# Antibody Fv against an SDR oxidoreductase from *Mycobacteroides abscessus*

## The starting design and how it sat

The target was an SDR family NAD(P)-dependent oxidoreductase from *Mycobacteroides abscessus*, possibly one domain of the full protein. The binder was an antibody Fv with a heavy chain (HC) and a light chain (LC). Structures and binding changes alike were computed, and no measurement has confirmed them, so whether any of these designs really binds is unknown. Residues are numbered sequentially along each chain shown.

Target sequence: MRVNPSEPRLVVVTGAGSGIGRATAMRFAKRGAHVVVTDLDLDTAIETVDLILAMGRNASAVQLDVTDPAHWADVARYVSIEYGVPDVLVNNAGIALGGPFLKLTPADWDRLL

Starting design: VH: EVQLQESGPSLVKPSQTLSLTCSVTGDSVTSGHRSWIRKFPGNKLEYMGYIGASGYSLYHPSLKSRISITRDTSKNQYYLQLNSVTTEDTATYYCARGSLDYWGQGTSVTVSS VL: DIVLTQSPATLSVTPGDSVSLSCRASQSIYKGLHWYQQKSHESPRLLIKYANELLSGIPSRFSGSGSGTDFTLSINSVETEDFGMYFCQQAIVNLPTFGGGTKLEIK

Predicted structure:
Amino acid sequence: MRVNPSEPRLVVVTGAGSGIGRATAMRFAKRGAHVVVTDLDLDTAIETVDLILAMGRNASAVQLDVTDPAHWADVARYVSIEYGVPDVLVNNAGIALGGPFLKLTPADWDRLL
Amino acid sequence: EVQLQESGPSLVKPSQTLSLTCSVTGDSVTSGHRSWIRKFPGNKLEYMGYIGASGYSLYHPSLKSRISITRDTSKNQYYLQLNSVTTEDTATYYCARGSLDYWGQGTSVTVSS
Amino acid sequence: DIVLTQSPATLSVTPGDSVSLSCRASQSIYKGLHWYQQKSHESPRLLIKYANELLSGIPSRFSGSGSGTDFTLSINSVETEDFGMYFCQQAIVNLPTFGGGTKLEIK
Repeated sequence: MRVNPSEPRLVVVTGAGSGIGRATAMRFAKRGAHVVVTDLDLDTAIETVDLILAMGRNASAVQLDVTDPAHWADVARYVSIEYGVPDVLVNNAGIALGGPFLKLTPADWDRLL
Repeated sequence: EVQLQESGPSLVKPSQTLSLTCSVTGDSVTSGHRSWIRKFPGNKLEYMGYIGASGYSLYHPSLKSRISITRDTSKNQYYLQLNSVTTEDTATYYCARGSLDYWGQGTSVTVSS
Repeated sequence: DIVLTQSPATLSVTPGDSVSLSCRASQSIYKGLHWYQQKSHESPRLLIKYANELLSGIPSRFSGSGSGTDFTLSINSVETEDFGMYFCQQAIVNLPTFGGGTKLEIK
């Protein structure tokens, strides 16, 4: 077995309790990433985590209100302490509001900390 | 209306296995995750773990070595098994649905010689 | 683990008093805190989700406030049916933890 250093190892997905965000979280999990599944509703985030764990992959759930910068800071701190700096941040919740899909690099994530 | 009902022995001897059943009506045991919680003498609550909609179970780390949560979808039931009990496992045991908005009535279990 | 510390352990009041119950988290949980009531011989009842979201059917005399590490459950003009235990629960990660509870009792 081979580890690909360019493959994401830690991914955070917003709005991942259902729909496109859930599908995105599951796709990263299938690629071997630990996925931090976030949603405004923790229970729906837990449902996505359950699907990922059932595939034999790794995930955890964190409640996140994407409209609140202070909440982003708290989540970034929590994720950094528990898992480290994410390789990819997928802001799927912006798509649900009709805005462009936003991706953050590890450098962008560090700026939020 | 959603109802959850705990059943099982009220008295278990030390070193034995505690086995409890949660019977679910008005909802499917597979529609979301299903939890076990206990309340000790002195009113302290402990979240023990859950079984996810997919059938994957997740446990509190302090119980992981001796707990099992399983289900029977044909009976619409899920189960708690707690091995190697001691008097410190004396508590009221509750089943609850994953959002913890519906709880069973609780069943009192005493662990005593 | 995220530890929740509730204070006071017991609060003795007369019906009609207004009260505040405290829950403090060992680390910031933003607004990821739920409040439960448990009356004698009953199961816990969810009152408030996410610090300040009052559930349908819960009397408006209950309210929640706070963010970060410090949270408050307020009861404006306590009624006789309000006496019992109150628990906070963190709801930011998939395995919740509970506070030690506050007993609200008649003076």

In the model, HC lay along a target helix. HC H33 packed against target I46, HC Y56 packed against target L53, and HC A53 and S54 in CDR2 made hydrogen bonds to target D50. LC covered the neighbouring surface. Its S28 and Y30 bonded to target D74 and D68, Y30 also packed against D68 and H71, and Y50 reached L42 and Q63. In LC CDR3, I92 paired backbone to backbone with target Q63, V93 touched Y78, and N94 rested on I46 and A61. The site mixed greasy patches with many acidic side chains.

Each candidate below was built on the parent, meaning the best design up to that point.

## LC CDR3 and target Y78

The first candidate carried V93M in LC CDR3, a longer but still hydrophobic side chain. By the score it was level with the starting design, which stayed the parent. Valine had packed against target Y78, and methionine did the same. The extra length probably added little because the contact was already satisfied.

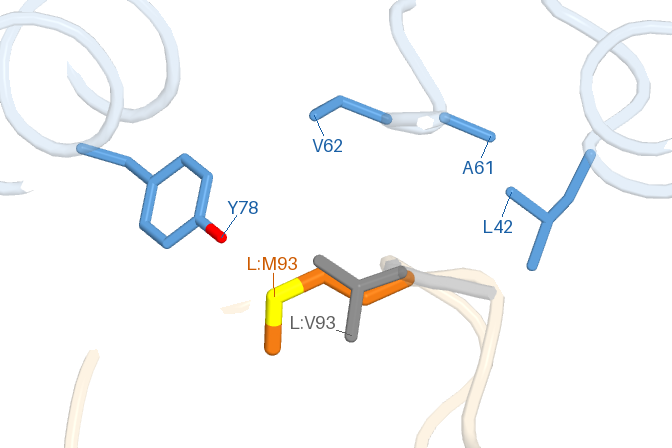
LC V93M, with the old side chain in gray, the new one in orange and target residues L42, A61, V62 and Y78 in blue. Each close-up shows one of several predicted models, with close polar atoms joined by dashes; the discussion ignores those that don't recur across predictions.

The same position was then given a more polar side chain of similar size, V93T. Predicted binding was again about the same, and the parent was kept. Threonine held the contact with target Y78, while LC Y50 lost its hydrogen bond to the backbone of L42. Similar size may explain why threonine could stand in for valine.

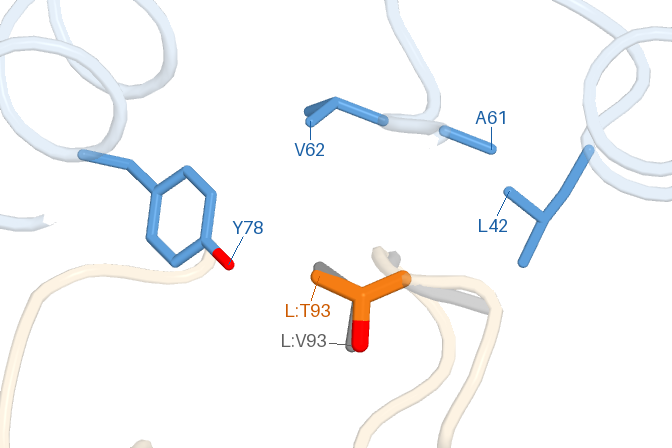
LC V93T beside target residues L42, A61, V62 and Y78.

## The CDR2 loops and the helix around D50

The next candidate combined A53L in HC CDR2 with S28E in LC CDR1. It was predicted to destabilize the complex by a large margin and was dropped. HC A53 had made a backbone hydrogen bond to target D50, and LC S28 a hydrogen bond to D74. Neither new side chain settled into a reliable position. Glutamate would bring negative charge towards the acidic D74, a likely source of repulsion, but the pair was tested together and the damage cannot be divided.

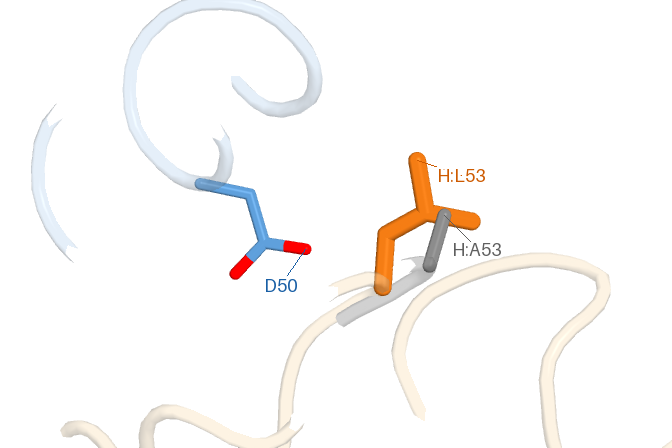
HC A53L near target residue D50.

In LC CDR2, Y50F removed a single hydroxyl group. The modelled interaction was neither clearly stronger nor clearly weaker, so the parent stood. Tyrosine had bonded to the backbone of target L42 and packed against Q63, whereas phenylalanine kept no steady contact. This suggests that the tyrosine's contacts contributed little to the predicted binding.

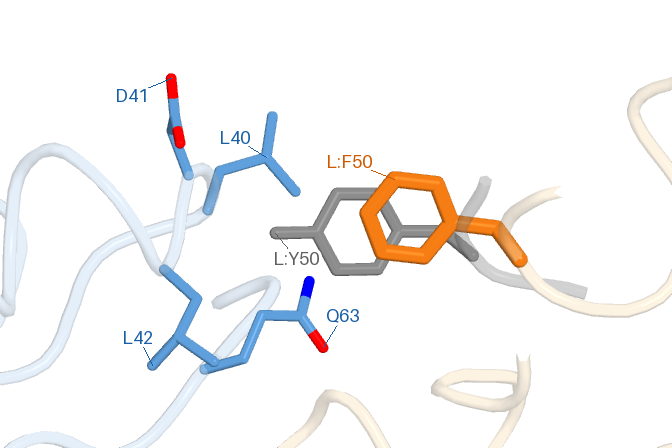
LC Y50F near target residues L40, D41, L42 and Q63.

Two replacements followed together: S54A in HC CDR2 and I92L in LC CDR3. The candidate scored about the same as the parent, which was retained. HC S54 had bonded to target D50 through both its backbone and its side chain. Alanine kept the backbone bond and packed against L51. LC L92 preserved the backbone pairing with Q63 and added packing on V62. The surviving backbone bonds may account for the small effect, although a loss at one site could also have hidden a gain at the other.

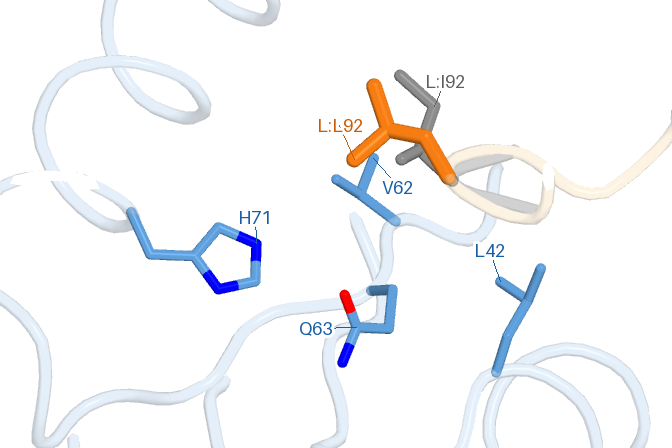
LC I92L near target residues L42, V62, Q63 and H71.

HC S54 was next replaced by the larger polar asparagine, S54N. No clear change in binding was predicted, and the parent remained in place. Serine's two bonds to target D50 gave way to a side-chain bond to the D50 backbone, with packing against the same residue. LC Y50 also lost its bond to L42. One polar contact with D50 seems to have substituted for another.

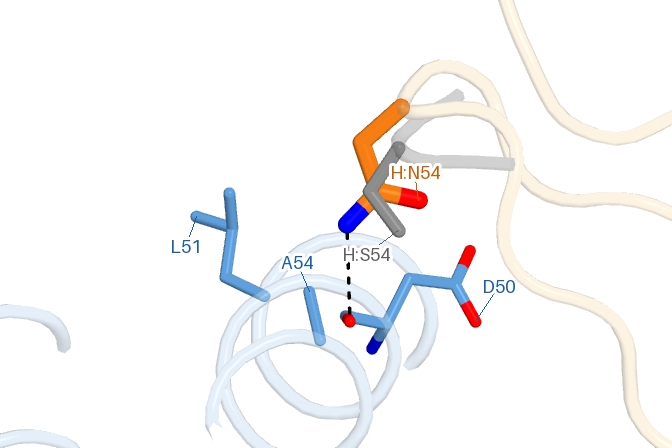
HC S54N near target residues D50, L51 and A54.

## LC loops near L42 and D68

A91L enlarged a small residue in LC CDR3. By the score this candidate was inferior, and it was not carried forward. Alanine had only grazed target L42 and Q63, while leucine packed directly against L42. The added contact did not pay off, perhaps because the larger side chain crowded a tight spot.

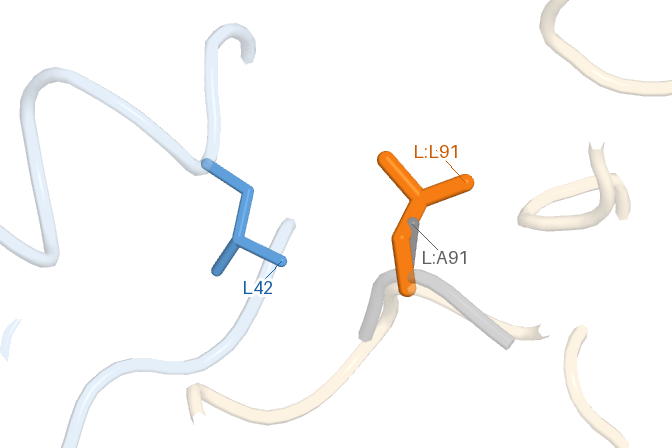
LC A91L near target residue L42.

In LC CDR1, Y30R exchanged an aromatic side chain for a long, positively charged one. It was predicted to diminish binding, so the parent was unchanged. Tyrosine had bonded to target D68 and packed against D68 and H71, but the arginine had no dependable placement. Positive charge should suit the nearby acids, yet without a settled contact it probably could not repay what the tyrosine had supplied.

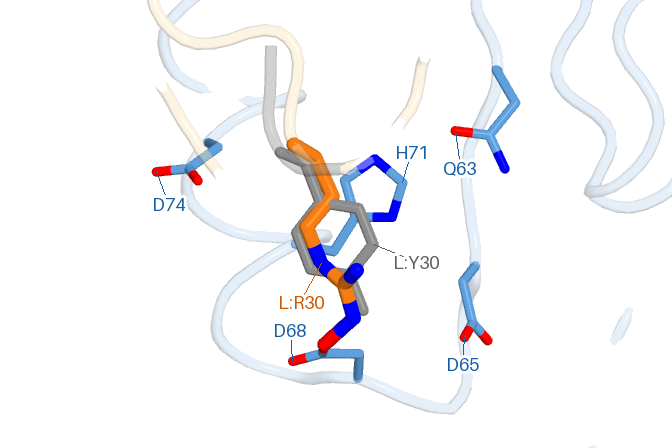
LC Y30R near target residues Q63, D65, D68, H71 and D74.

## HC CDR2 along the first helix

HC position 53 was revisited with A53K, which put a long, positively charged side chain where alanine had been. This candidate was superior by the score and became the new parent. The alanine's backbone bond to target D50 disappeared, but lysine packed against E47 and formed a salt bridge with it. Opposite charges meeting there are the likeliest reason for the predicted gain. LC shifted its contacts too: I2 now packed against Y78, and Y30 gained contacts with A70 and D74, while Y50 lost those with L42 and Q63.

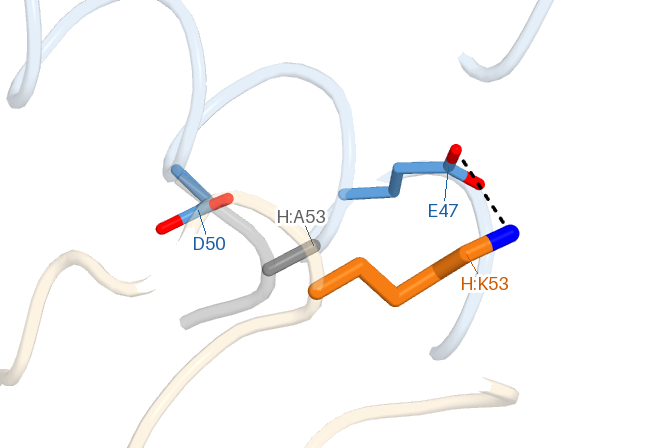
HC A53K near target residues E47 and D50.

On this new parent, L58V trimmed a hydrophobic residue in HC CDR2 while Y30N put a smaller polar one in LC CDR1. Together they were predicted to boost binding, and the double replacement became the parent. The contacts do not explain why. HC position 58 only brushed target L53 before and after, and LC position 30 gave up its contacts with D68, A70 and D74, keeping only its packing on H71. Which replacement helped, or whether both were needed, was not resolved.

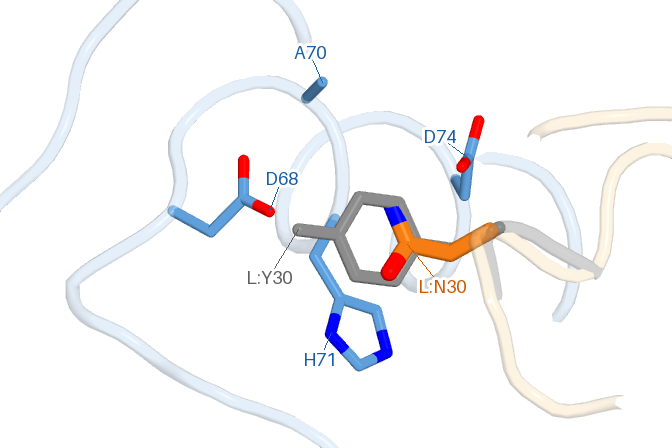
LC Y30N near target residues D68, A70, H71 and D74.

## LC CDR1 around H71

G32L in LC CDR1 was paired with I92L in LC CDR3. The result was about even with the parent, which was kept. Glycine had made no steady target contact, whereas leucine packed against Q63. L92 kept its backbone pairing with Q63 and packed against V62 and Y78. V93 and N94 also gained contacts, with V62 and A61 respectively. All this extra contact brought no clear predicted benefit.

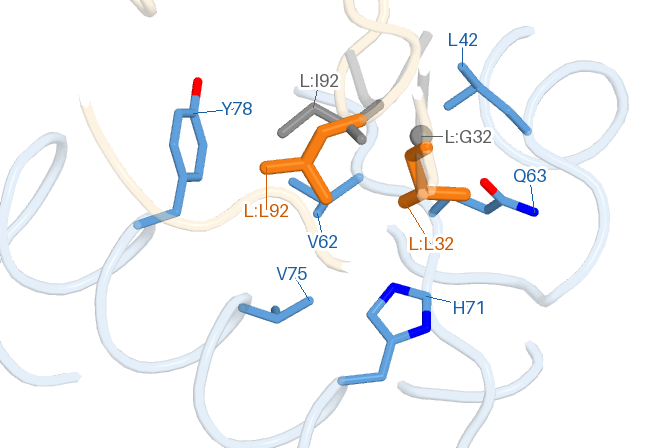
LC G32L and I92L near target residues L42, V62, Q63, H71, V75 and Y78.

G32L was then tried alone. This time the modelled interaction became weaker, and the candidate was set aside. Leucine packed against target Q63 and H71, where glycine had made no steady contact. The bulk probably strained a place suited to a very small residue. Since the pair had broken even, I92L may have offset the cost, though it was not tested alone on this parent.

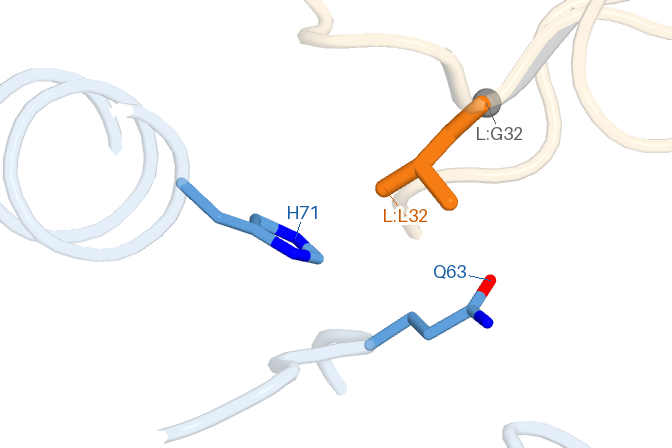
LC G32L near target residues Q63 and H71.

N30M replaced the polar residue in LC CDR1 with a flexible hydrophobic one. It was predicted to diminish binding severely, and the parent held. Asparagine had packed only against target H71, while methionine touched H71, D74 and V75. Contacts also appeared elsewhere, including a backbone bond from HC K53 to D50. More contact thus came with a much poorer prediction, possibly because a greasy side chain suits these polar and acidic surroundings badly.

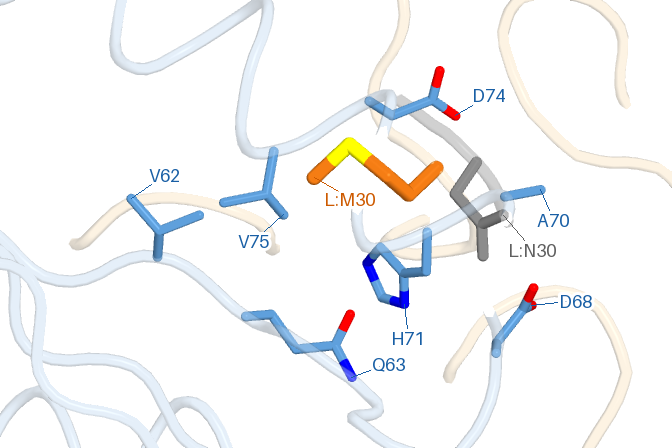
LC N30M near target residues V62, Q63, D68, A70, H71, D74 and V75.

## CDR loops across both chains

S99G in HC CDR3 was combined with A91F in LC CDR3. The candidate was inferior by the score and was not adopted. HC position 99 scarcely met target D43 with either residue. LC F91 packed against L42, where alanine had only grazed it, and N30 gained a hydrogen bond to D74. Crowding by the large phenylalanine is a plausible cause, but S99G cannot be excluded.

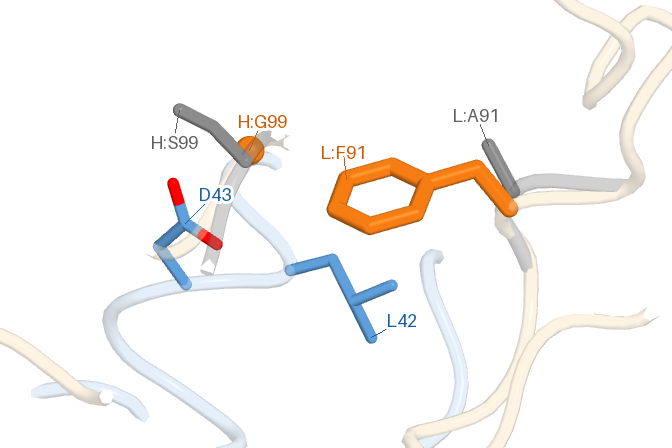
LC A91F and HC S99G near target residues L42 and D43.

In HC CDR1, G32T introduced a small polar side chain. Predicted binding barely moved, and the parent stayed. Neither glycine nor threonine made a steady target contact, which fits the flat result.

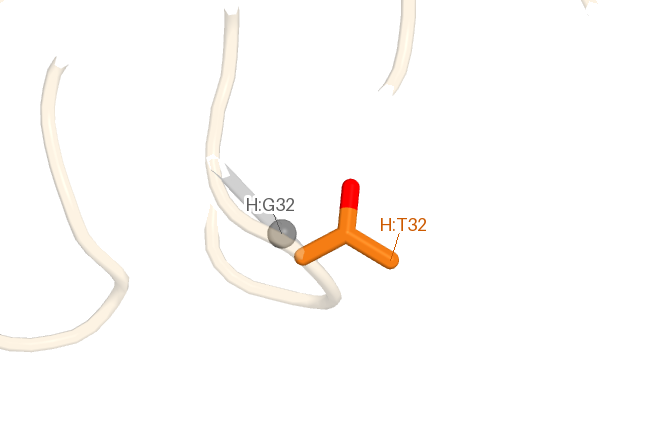
HC G32T, with no target residue close enough to be drawn.

S28F and N30S changed two nearby residues in LC CDR1. Together they were predicted to destabilize the complex, and the parent was retained. S28 had bonded to target D74, while phenylalanine only packed against it. S30 kept the packing on H71 and added a backbone bond to D74. Losing a polar side chain beside an acid may have hurt, but the two effects were not separated.

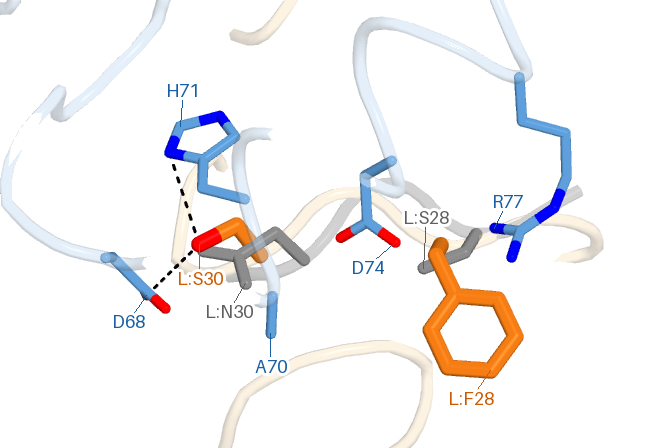
LC S28F and N30S near target residues D68, A70, H71, D74 and R77.

## The best design

The best design was therefore the parent carrying HC A53K, HC L58V and LC Y30N. It was predicted to bind far better than the starting design, with moderate confidence in its modelled interface.

Final design: VH: EVQLQESGPSLVKPSQTLSLTCSVTGDSVTSGHRSWIRKFPGNKLEYMGYIGKSGYSVYHPSLKSRISITRDTSKNQYYLQLNSVTTEDTATYYCARGSLDYWGQGTSVTVSS VL: DIVLTQSPATLSVTPGDSVSLSCRASQSINKGLHWYQQKSHESPRLLIKYANELLSGIPSRFSGSGSGTDFTLSINSVETEDFGMYFCQQAIVNLPTFGGGTKLEIK

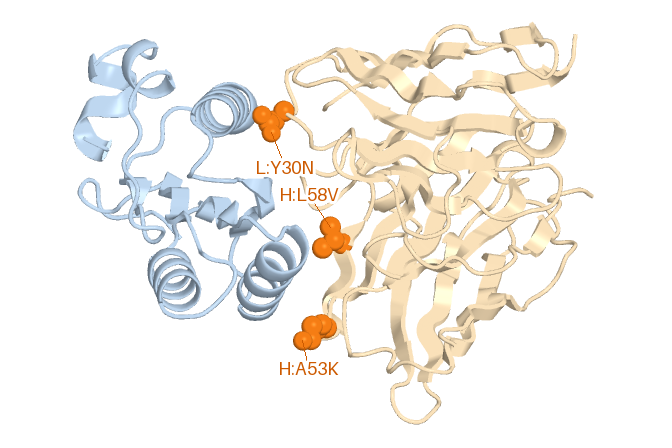
The whole final complex, with the target in pale blue, the binder in pale orange and the side chains that differ from the start as orange spheres.

## What this target wants from a binder

The predictions favored positive charge at HC position 53, where lysine met target E47. Leucine there appeared only in a poor pair, so its own effect is unknown. Next to it, HC position 54 accepted serine, asparagine and, in a pair, alanine, all of which kept a hydrogen bond to D50. HC H33 and Y56 supplied packing on I46 and L53 but were never varied.

On LC, position 30 favored asparagine near H71, though its gain came together with HC L58V. Methionine was much worse there, arginine was worse on the original parent, and serine was tested only alongside S28F. At position 28, serine's bond to D74 looks worth keeping, since glutamate and phenylalanine both appeared in losing pairs. Position 91 is best left small, and position 32 is best left as glycine unless a partner change compensates.

LC position 93 tolerated valine, methionine or threonine against Y78. At position 92, leucine kept the backbone pairing with Q63 but brought no clear gain in either pair. LC Y50 seemed dispensable. The broader lesson is to match charge and size to each spot, because added contact alone often failed to improve the prediction.